We start with a 67-residue minibinder, modelled against a universal stress protein from Pseudomonadota. One binder strand runs alongside the target's last strand, while a binder helix settles beside the end of a target helix. Every structure and binding effect here comes from computation, with nothing measured.

Here is the target: MLKALVPVDGSRTSLRAVEHVIKLARACEPMAVVLVNVQVPPDSWEVQSFLKASEVQAIQDGKGNDAIDAAGHLLDEAGVAYERCVLHGPVAESIVAHAHQAGCDKIVMGARGESLLEEILIGSTTQAVIRVTDIPVTVVK

And here is the starting design: HRKYYSSKVMARILRNSQTYVQEEDNNIIVIIIWKGKIIKGYIDLISKELFLEDEEDIKLLDEMLSQ

The two are predicted to dock like this:
């Protein structure tokens, strides 16, 4: 069974990555999915002054789960096993660390643009993950 | 002409390689990055097989799979 970590942010691009995994699960071999969303802690001194760390985390968990929900529904409808997790920290580093912790074989991420390689505009998050990971990455257009 | 590879070969490629994919009608176009080389393949969504059409790409993929 191939275990794939799929970062999602609620965007159409991240949902295409989920749709690709569903197609691979049907065409290739059974797959398990780890859906993640990364919440970056607020850097504002006003937010840090008003809220306890536990209150910030609760707000971010809510936002993270909202971002995951559409992807979760796609996987449920397709009958693809998955787990979900809201991560807190720097985006690329959190993705890679969790992929290792969860024993993922692959990271699957969306990209921008219409064509492969020479015309692909890879988002800054996707590019940062590729630079820091030793886990193979699939980029989906 | 075309050389076809099984779903188990597809899984092995996905486990071991950086890839770029784009869906096109009944196919997924797959670009496989291996040791700085680019291998272009296709996953036929109907037959559920990977196939390559370019002789050099076939040679490169067969070399990759032999390791």
């Amino acid at each position: 069974m191939l275990k794939a970590l799929v970062p999602v942010d609620g965007s159409r691009t991240s949902l295409r990555a989920v749709e690709h995994v569903i197609k691979l699960a049907r065409a290739c071999e059974p797959m398990a999915v780890v859906l993640v969303n990364v919440q970056v802690p607020p850097d504002s001194w006003e937010v840090q002054s008003f809220l306890k760390a536990s209150e910030v985390q609760a707000i971010q968990d809510g936002k993270g789960n909202d971002a995951i929900d559409a992807a979760g529904h796609l996987l449920d409808e397709a009958g693809v096993a998955y787990e979900r997790c809201v991560l807190h920290g720097p985006v690329a580093e959190s993705i890679v660390a969790h992929a290792h912790q969860a024993g993922c074989d692959k990271i699957v991420m969306g990209a921008r643009g219409e064509s492969l390689l020479e015309e692909i505009l890879i988002g800054s998050t996707t590019q940062a993950v590729i630079r820091v990971t030793d886990i193979p990455v699939t980029v989906v257009k | 002409h075309r050389k076809y590879y099984s779903s188990k070969v597809m899984a092995r490629i996905l486990r071991n390689s950086q890839t770029y994919v784009q869906e096109e009608d009944n196919n997924i176009i797959v670009i496989i990055i291996w040791k700085g080389k680019i291998i272009k393949g296709y996953i036929d969504l109907i037959s559920k097989e990977l196939f390559l059409e370019d002789e050099e790409d076939i040679k490169l993929l067969d070399e990759m799979l032999s390791q």

The binder's Thr19 and Val21 pair the strands through backbone hydrogen bonds to the target's Val137, Val139 and Lys141. From the binder's helix, Leu14 reaches the target's Leu2, Leu24 and Lys106. Each mutant is made from, and compared with, the best design so far, which we'll call the parent sequence.

The first swap is arginine 15 to methionine. This helix arginine forms a salt bridge with the target's Glu29, hydrogen-bonds to its Met1 backbone and leans on its Leu2. The swap is predicted to be deleterious. Methionine cannot be placed reliably, so the loss of those polar links is only a plausible explanation.

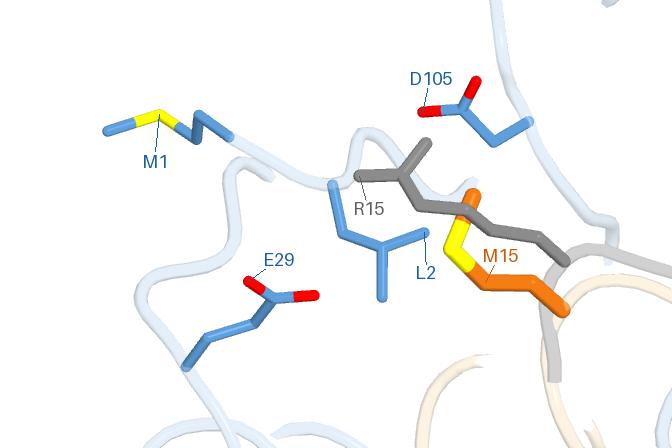
Arginine 15 to methionine, with the old side chain gray, the new one orange, and target Met1, Leu2, Glu29 and Asp105 blue. Only one of the repeated predictions is pictured each time, with dashes for its possible hydrogen bonds; a bond that most other predictions lack is treated as absent in the text.

Earlier in that helix, serine 7 to isoleucine changes a residue resting against the target's Cys28. This is predicted to be neutral. Isoleucine meets the same cysteine, and its extra carbons apparently add little, so serine stays.

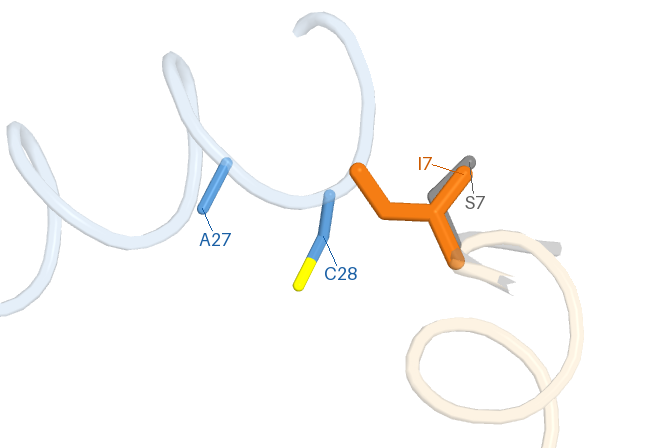
Serine 7 to isoleucine, beside target Ala27 and Cys28.

Now take isoleucine 43 to phenylalanine, in the binder's fourth strand, where isoleucine only grazes the target's Leu24. The swap is predicted to be highly beneficial, and it enters the parent sequence. The ring lies against the target's Ala27 and Cys28, probably filling space that isoleucine cannot reach. Binder Leu45 also gains contact with target Lys23, while binder Lys48 loses a hydrogen bond to the target's Arg26 backbone.

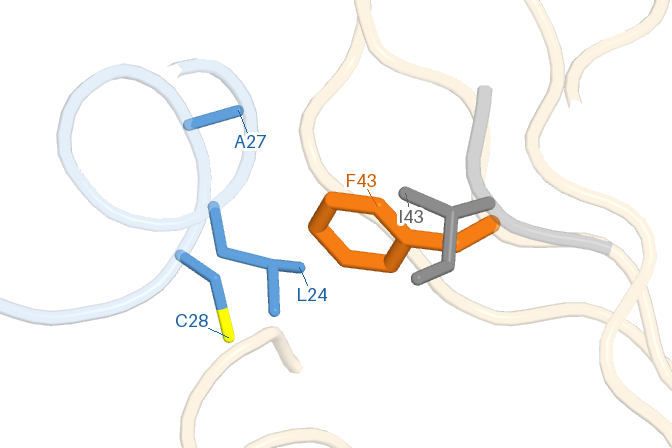
Isoleucine 43 to phenylalanine, with target Leu24, Ala27 and Cys28.

In the loop after the helix, serine 17 to asparagine alters a residue whose backbone hydrogen-bonds to the target's Lys106. It is predicted to be harmless, with no gain, and is not kept. The bond survives, as we might expect when the backbone makes it.

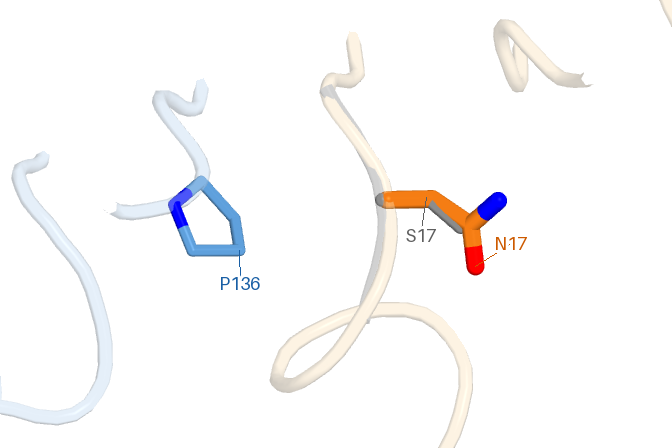
Serine 17 to asparagine, near target Pro136.

The next mutant combines threonine 19 to methionine with valine 21 to glutamine. Besides pairing the strands, threonine hydrogen-bonds to target Thr138, and valine nestles against target His20, Thr138 and Val140. Together they are computed to be unfavorable. The pairing holds and glutamine bonds to His20, but that seems not to repay losing the Thr138 bond and the Val140 contact.

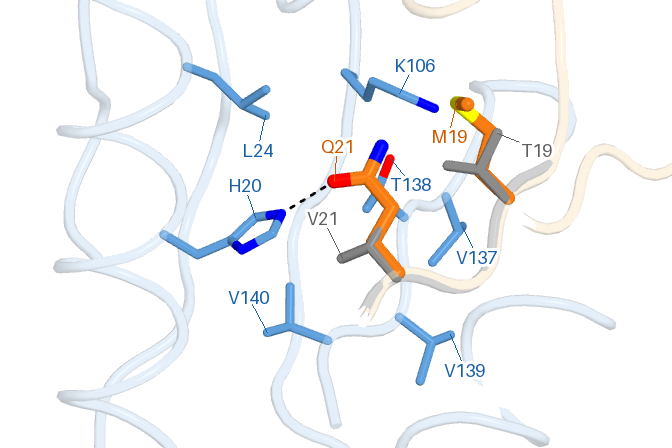
Threonine 19 to methionine and valine 21 to glutamine, facing target His20, Thr138 and Val140.

Back on the helix, we have serine 7 to aspartate and alanine 11 to threonine, at positions touching target Cys28 and Glu29 respectively. This pair is predicted to be severely damaging. Threonine adds a hydrogen bond to Glu29, but aspartate hardly reaches Cys28. A negative charge near Glu29 may be costly, as may a branched threonine within a helix.

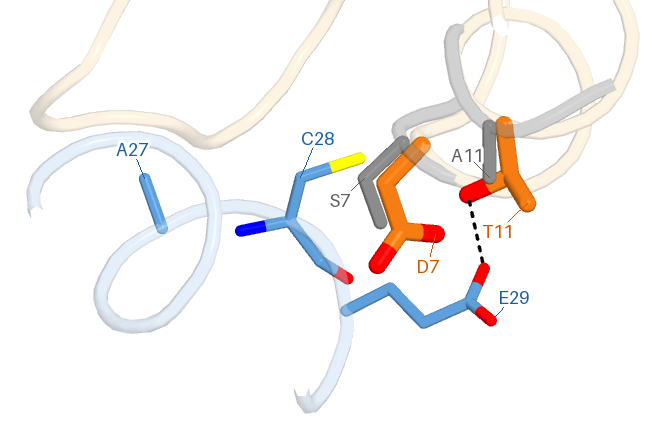
Serine 7 to aspartate and alanine 11 to threonine, with target Ala27, Cys28 and Glu29.

What about alanine 11 to serine with glutamine 18 to isoleucine? Alanine touches target Glu29, while the loop glutamine lies against target Val137 and bonds to its backbone. The combination is predicted to be neutral, so the parent sequence stands. Serine hydrogen-bonds to Glu29, whereas isoleucine merely brushes target Ile130 and Val137. Perhaps one bond gained offsets one lost.

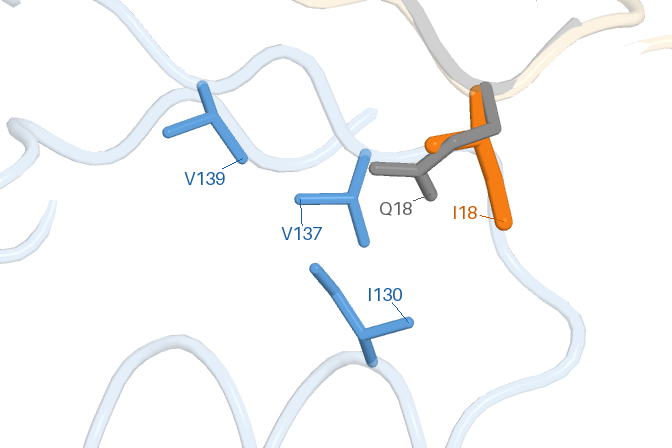
Glutamine 18 to isoleucine, near target Ile130, Val137 and Val139.

Alanine 11 to serine appears again beside target Glu29, now with aspartate 25 to glycine, in a loop that makes no lasting target contact. This mutant is predicted to be advantageous, and both swaps carry forward. Serine again bonds to Glu29, binder Leu14 picks up target Leu2, and binder Arg15 gains a salt bridge to target Asp105. Glycine stays clear of the target and might ease a turn, but we cannot divide the credit.

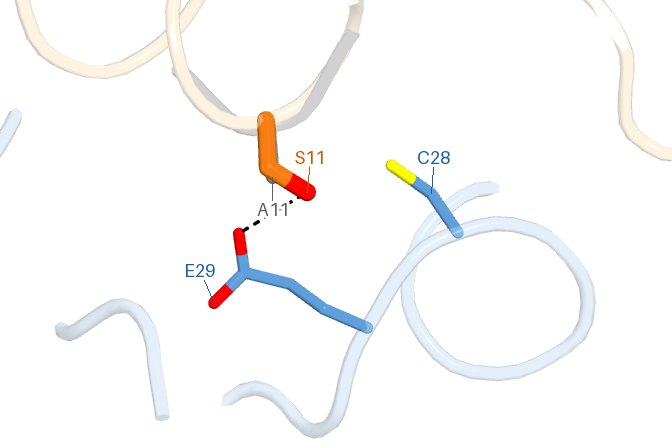
Alanine 11 to serine, beside target Cys28 and Glu29.

Asparagine 27 to leucine changes a third-strand residue with no regular partner on the target. The swap is predicted to be tolerated, without benefit, and is left behind. Leucine finds no partner either, which probably explains the indifference.

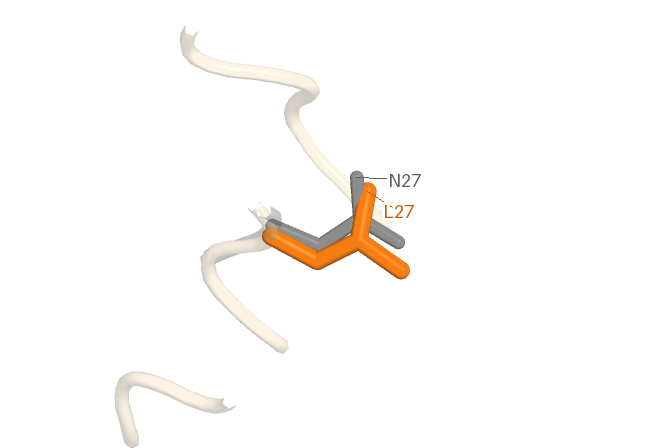
Asparagine 27 to leucine, with no target residue near enough to draw.

Next comes leucine 45 to phenylalanine, at a loop position resting on the target's Lys23. This one is predicted to be harmful. The ring keeps Lys23 and adds target Ala27, but binder Leu14 loses target Leu2 and binder Ile28 loses target His20. The added bulk may shift how the binder sits.

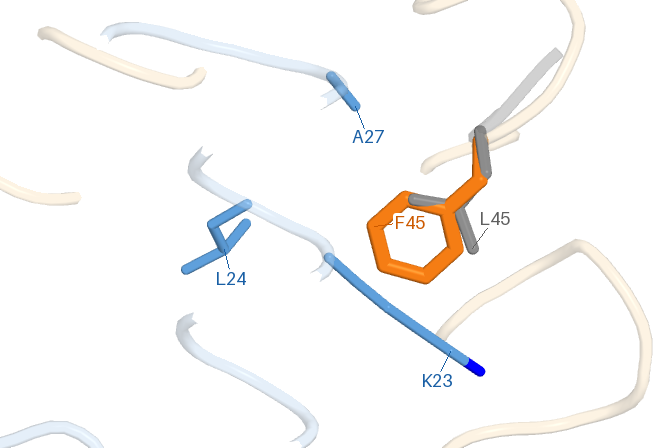
Leucine 45 to phenylalanine, with target Lys23, Leu24 and Ala27.

Consider glutamine 18 to phenylalanine with threonine 19 to tyrosine. Glutamine contacts target Val137, and threonine pairs with the target strand and bonds to its Thr138. The result is computed to be strongly unfavorable. Phe18 takes over the backbone pairing, and Tyr19 moves onto target Ile122 and Val139. The strand appears to slip by one residue, and the binder's Leu14 and Ser17 lose contacts with target Lys106.

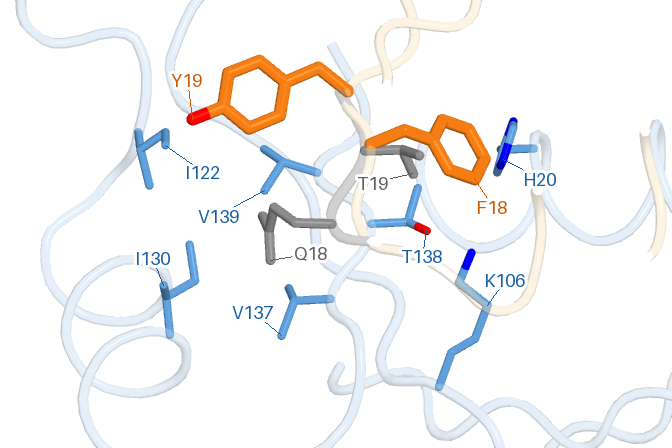
Glutamine 18 to phenylalanine and threonine 19 to tyrosine, with target Ile122, Val137, Thr138 and Val139.

Another mutant pairs methionine 10 to phenylalanine with arginine 15 to isoleucine. Methionine touches target Cys28, while arginine contacts target Met1 and Leu2 and bridges to Glu29 and Asp105. These swaps are predicted to be very harmful. Phenylalanine reaches target Leu24 as well as Cys28, but isoleucine cannot form salt bridges, and binder Ser11 and Leu14 lose contacts too. Lost charge and a displaced helix could both contribute.

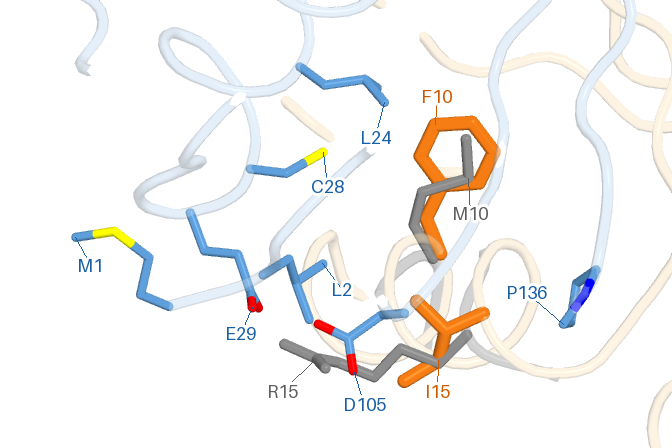
Methionine 10 to phenylalanine and arginine 15 to isoleucine, with target Leu2, Leu24, Cys28, Glu29 and Asp105.

On the pairing strand, threonine 19 to phenylalanine comes with glutamine 22 to threonine. The old side chains bond to target Thr138 and lie along target Lys141, respectively. The mutant is predicted to be markedly deleterious. Backbone pairing persists, but the ring cannot hydrogen-bond to Thr138, and the shorter Thr22 scarcely meets Lys141. Either loss may matter, along with contacts dropped by the binder's helix.

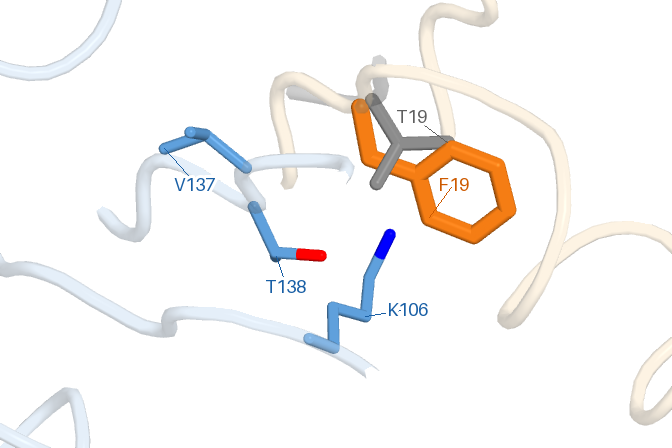
Threonine 19 to phenylalanine, near target Lys106, Val137 and Thr138.

Now we have serine 7 to lysine and serine 17 to asparagine, where the serines contact target Cys28 and Lys106 respectively. The pair is predicted to be helpful, and both join the parent sequence. Both contacts persist, while binder Arg15 loses its links to target Met1 and Asp105, so contacts don't explain the gain. Asparagine alone is neutral in an earlier parent, which tentatively points to lysine, perhaps attracted by target Glu29.

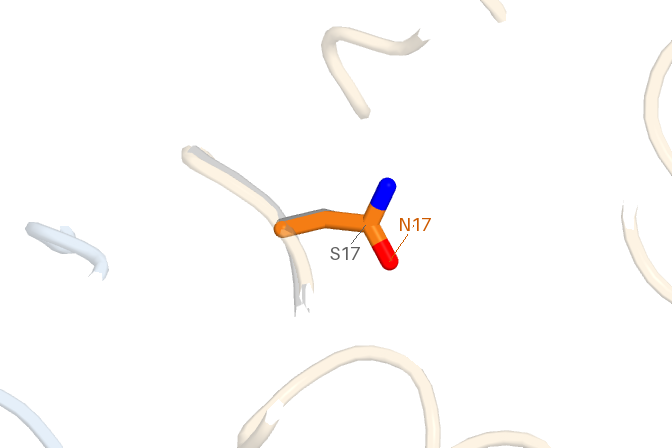
Serine 17 to asparagine, with no target residue close enough to show.

Threonine 19 to tyrosine returns, this time with isoleucine 28 to glutamine. Threonine bonds to target Thr138, and isoleucine, in the third strand, sits against target His20. This is predicted to be highly damaging. Both new residues hydrogen-bond to His20, and tyrosine even bonds to Thr138. Yet binder Val21 loses Thr138, and binder Lys7 and Phe43 leave target Cys28, suggesting that the new bonds come at the expense of close fit.

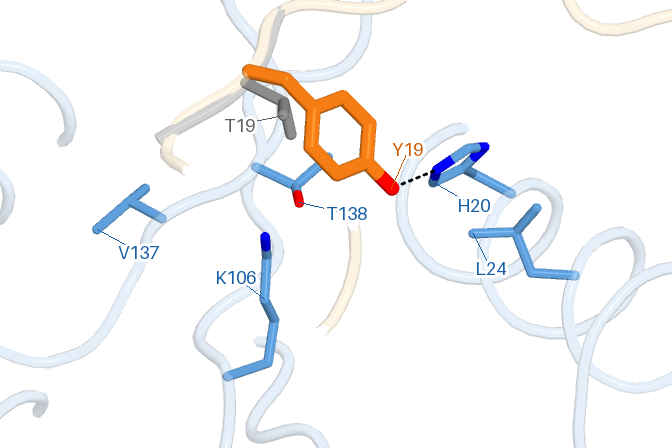
Threonine 19 to tyrosine, among target His20, Lys106 and Thr138.

Take serine 11 to phenylalanine with tyrosine 20 to asparagine. Serine bonds to target Glu29, and tyrosine, on the pairing strand, covers target Ile122 and Val139. The combination is computed to be very unfavorable. Phenylalanine touches target Leu2 and Glu29, but binder Arg15 trades its Glu29 bridge for target Asp105, and binder Leu14 loses packing. Asparagine only skims Val139. Crowding at the helix and an uncovered nonpolar patch are both plausible causes.

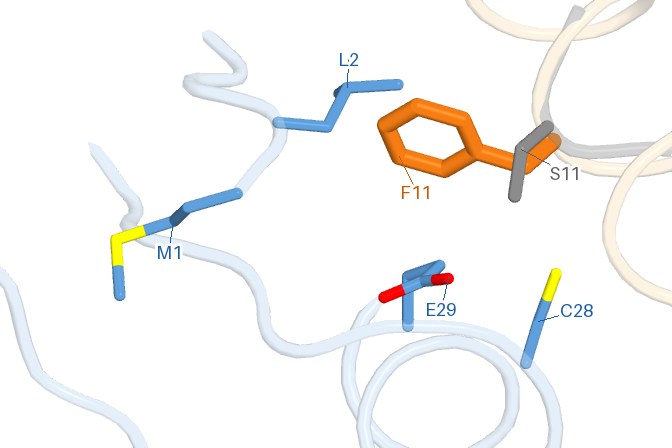
Serine 11 to phenylalanine, with target Met1, Leu2, Cys28 and Glu29.

Glutamate 23 to aspartate arrives with lysine 40 to leucine. The glutamate forms a salt bridge with target Lys23, while the binder's lysine, in the fourth strand, has no steady partner across the interface. This mutant is predicted to be deleterious. Aspartate keeps the bridge and leucine remains out of contact, so the interface offers no clear reason.

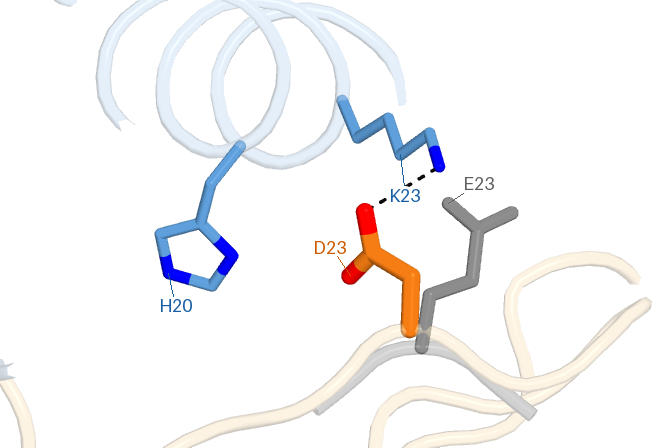
Glutamate 23 to aspartate, beside target His20 and Lys23.

Isoleucine 29 to arginine affects a third-strand residue with no consistent target contact in this parent sequence. The effect is predicted to be neutral, and isoleucine stays. Arginine doesn't engage the target either, so its charge presumably matters little here.

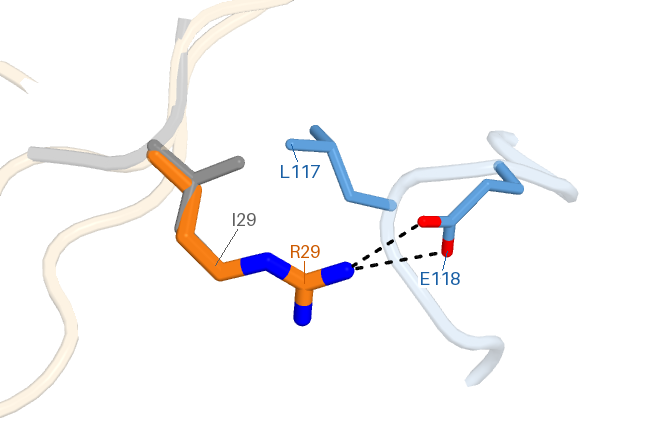
Isoleucine 29 to arginine, near target Leu117 and Glu118.

With leucine 45 to lysine, we revisit the loop residue lying against target Lys23. The swap is predicted to be severely harmful. The new lysine touches target Ala27 but brings its positive charge close to Lys23, making repulsion the likely cause.

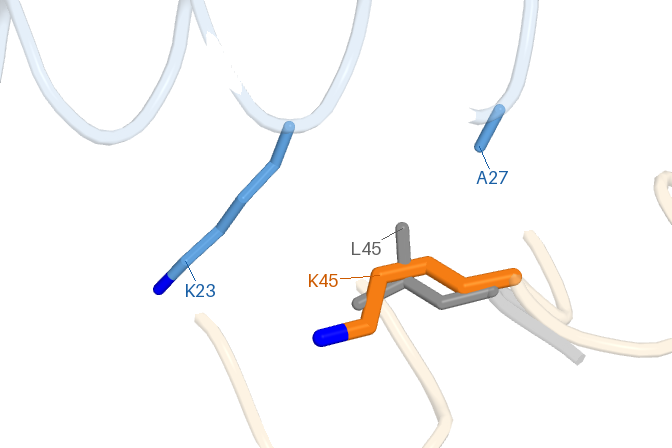
Leucine 45 to lysine, with target Lys23 and Ala27.

The best design overall therefore carries Lys7, Ser11, Asn17, Gly25 and Phe43, and is computed to be far more favorable than the start. Here is its sequence: HRKYYSKKVMSRILRNNQTYVQEEGNNIIVIIIWKGKIIKGYFDLISKELFLEDEEDIKLLDEMLSQ

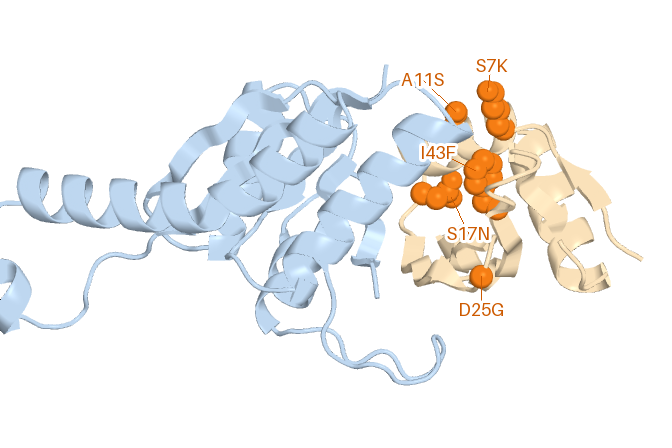
The whole final complex, target pale blue and binder pale orange, with side chains that differ from the start as orange spheres.

So what does this target want? The predictions favor a binder strand paired with the target's Val137 through Lys141, carrying a small hydrogen-bonding threonine at 19, an aromatic residue at 20 and a compact nonpolar one at 21, with Glu23 facing the target's Lys23. Every mutant with a larger residue at 19 fares worse, though each includes a second swap.

On the binder's helix, they favor nonpolar Met10 and Leu14, a small residue at 11 and arginine at 15 near the target's Glu29, and possibly lysine at 7. The clearest single predicted gain is an aromatic ring at binder position 43, against the target's Ala27 and Cys28. At binder position 45, they prefer leucine to a bulkier ring, and especially to a positive charge. More tentatively, they argue against negative charge at 7, bulk at 11, and giving up snug nonpolar packing for extra hydrogen bonds.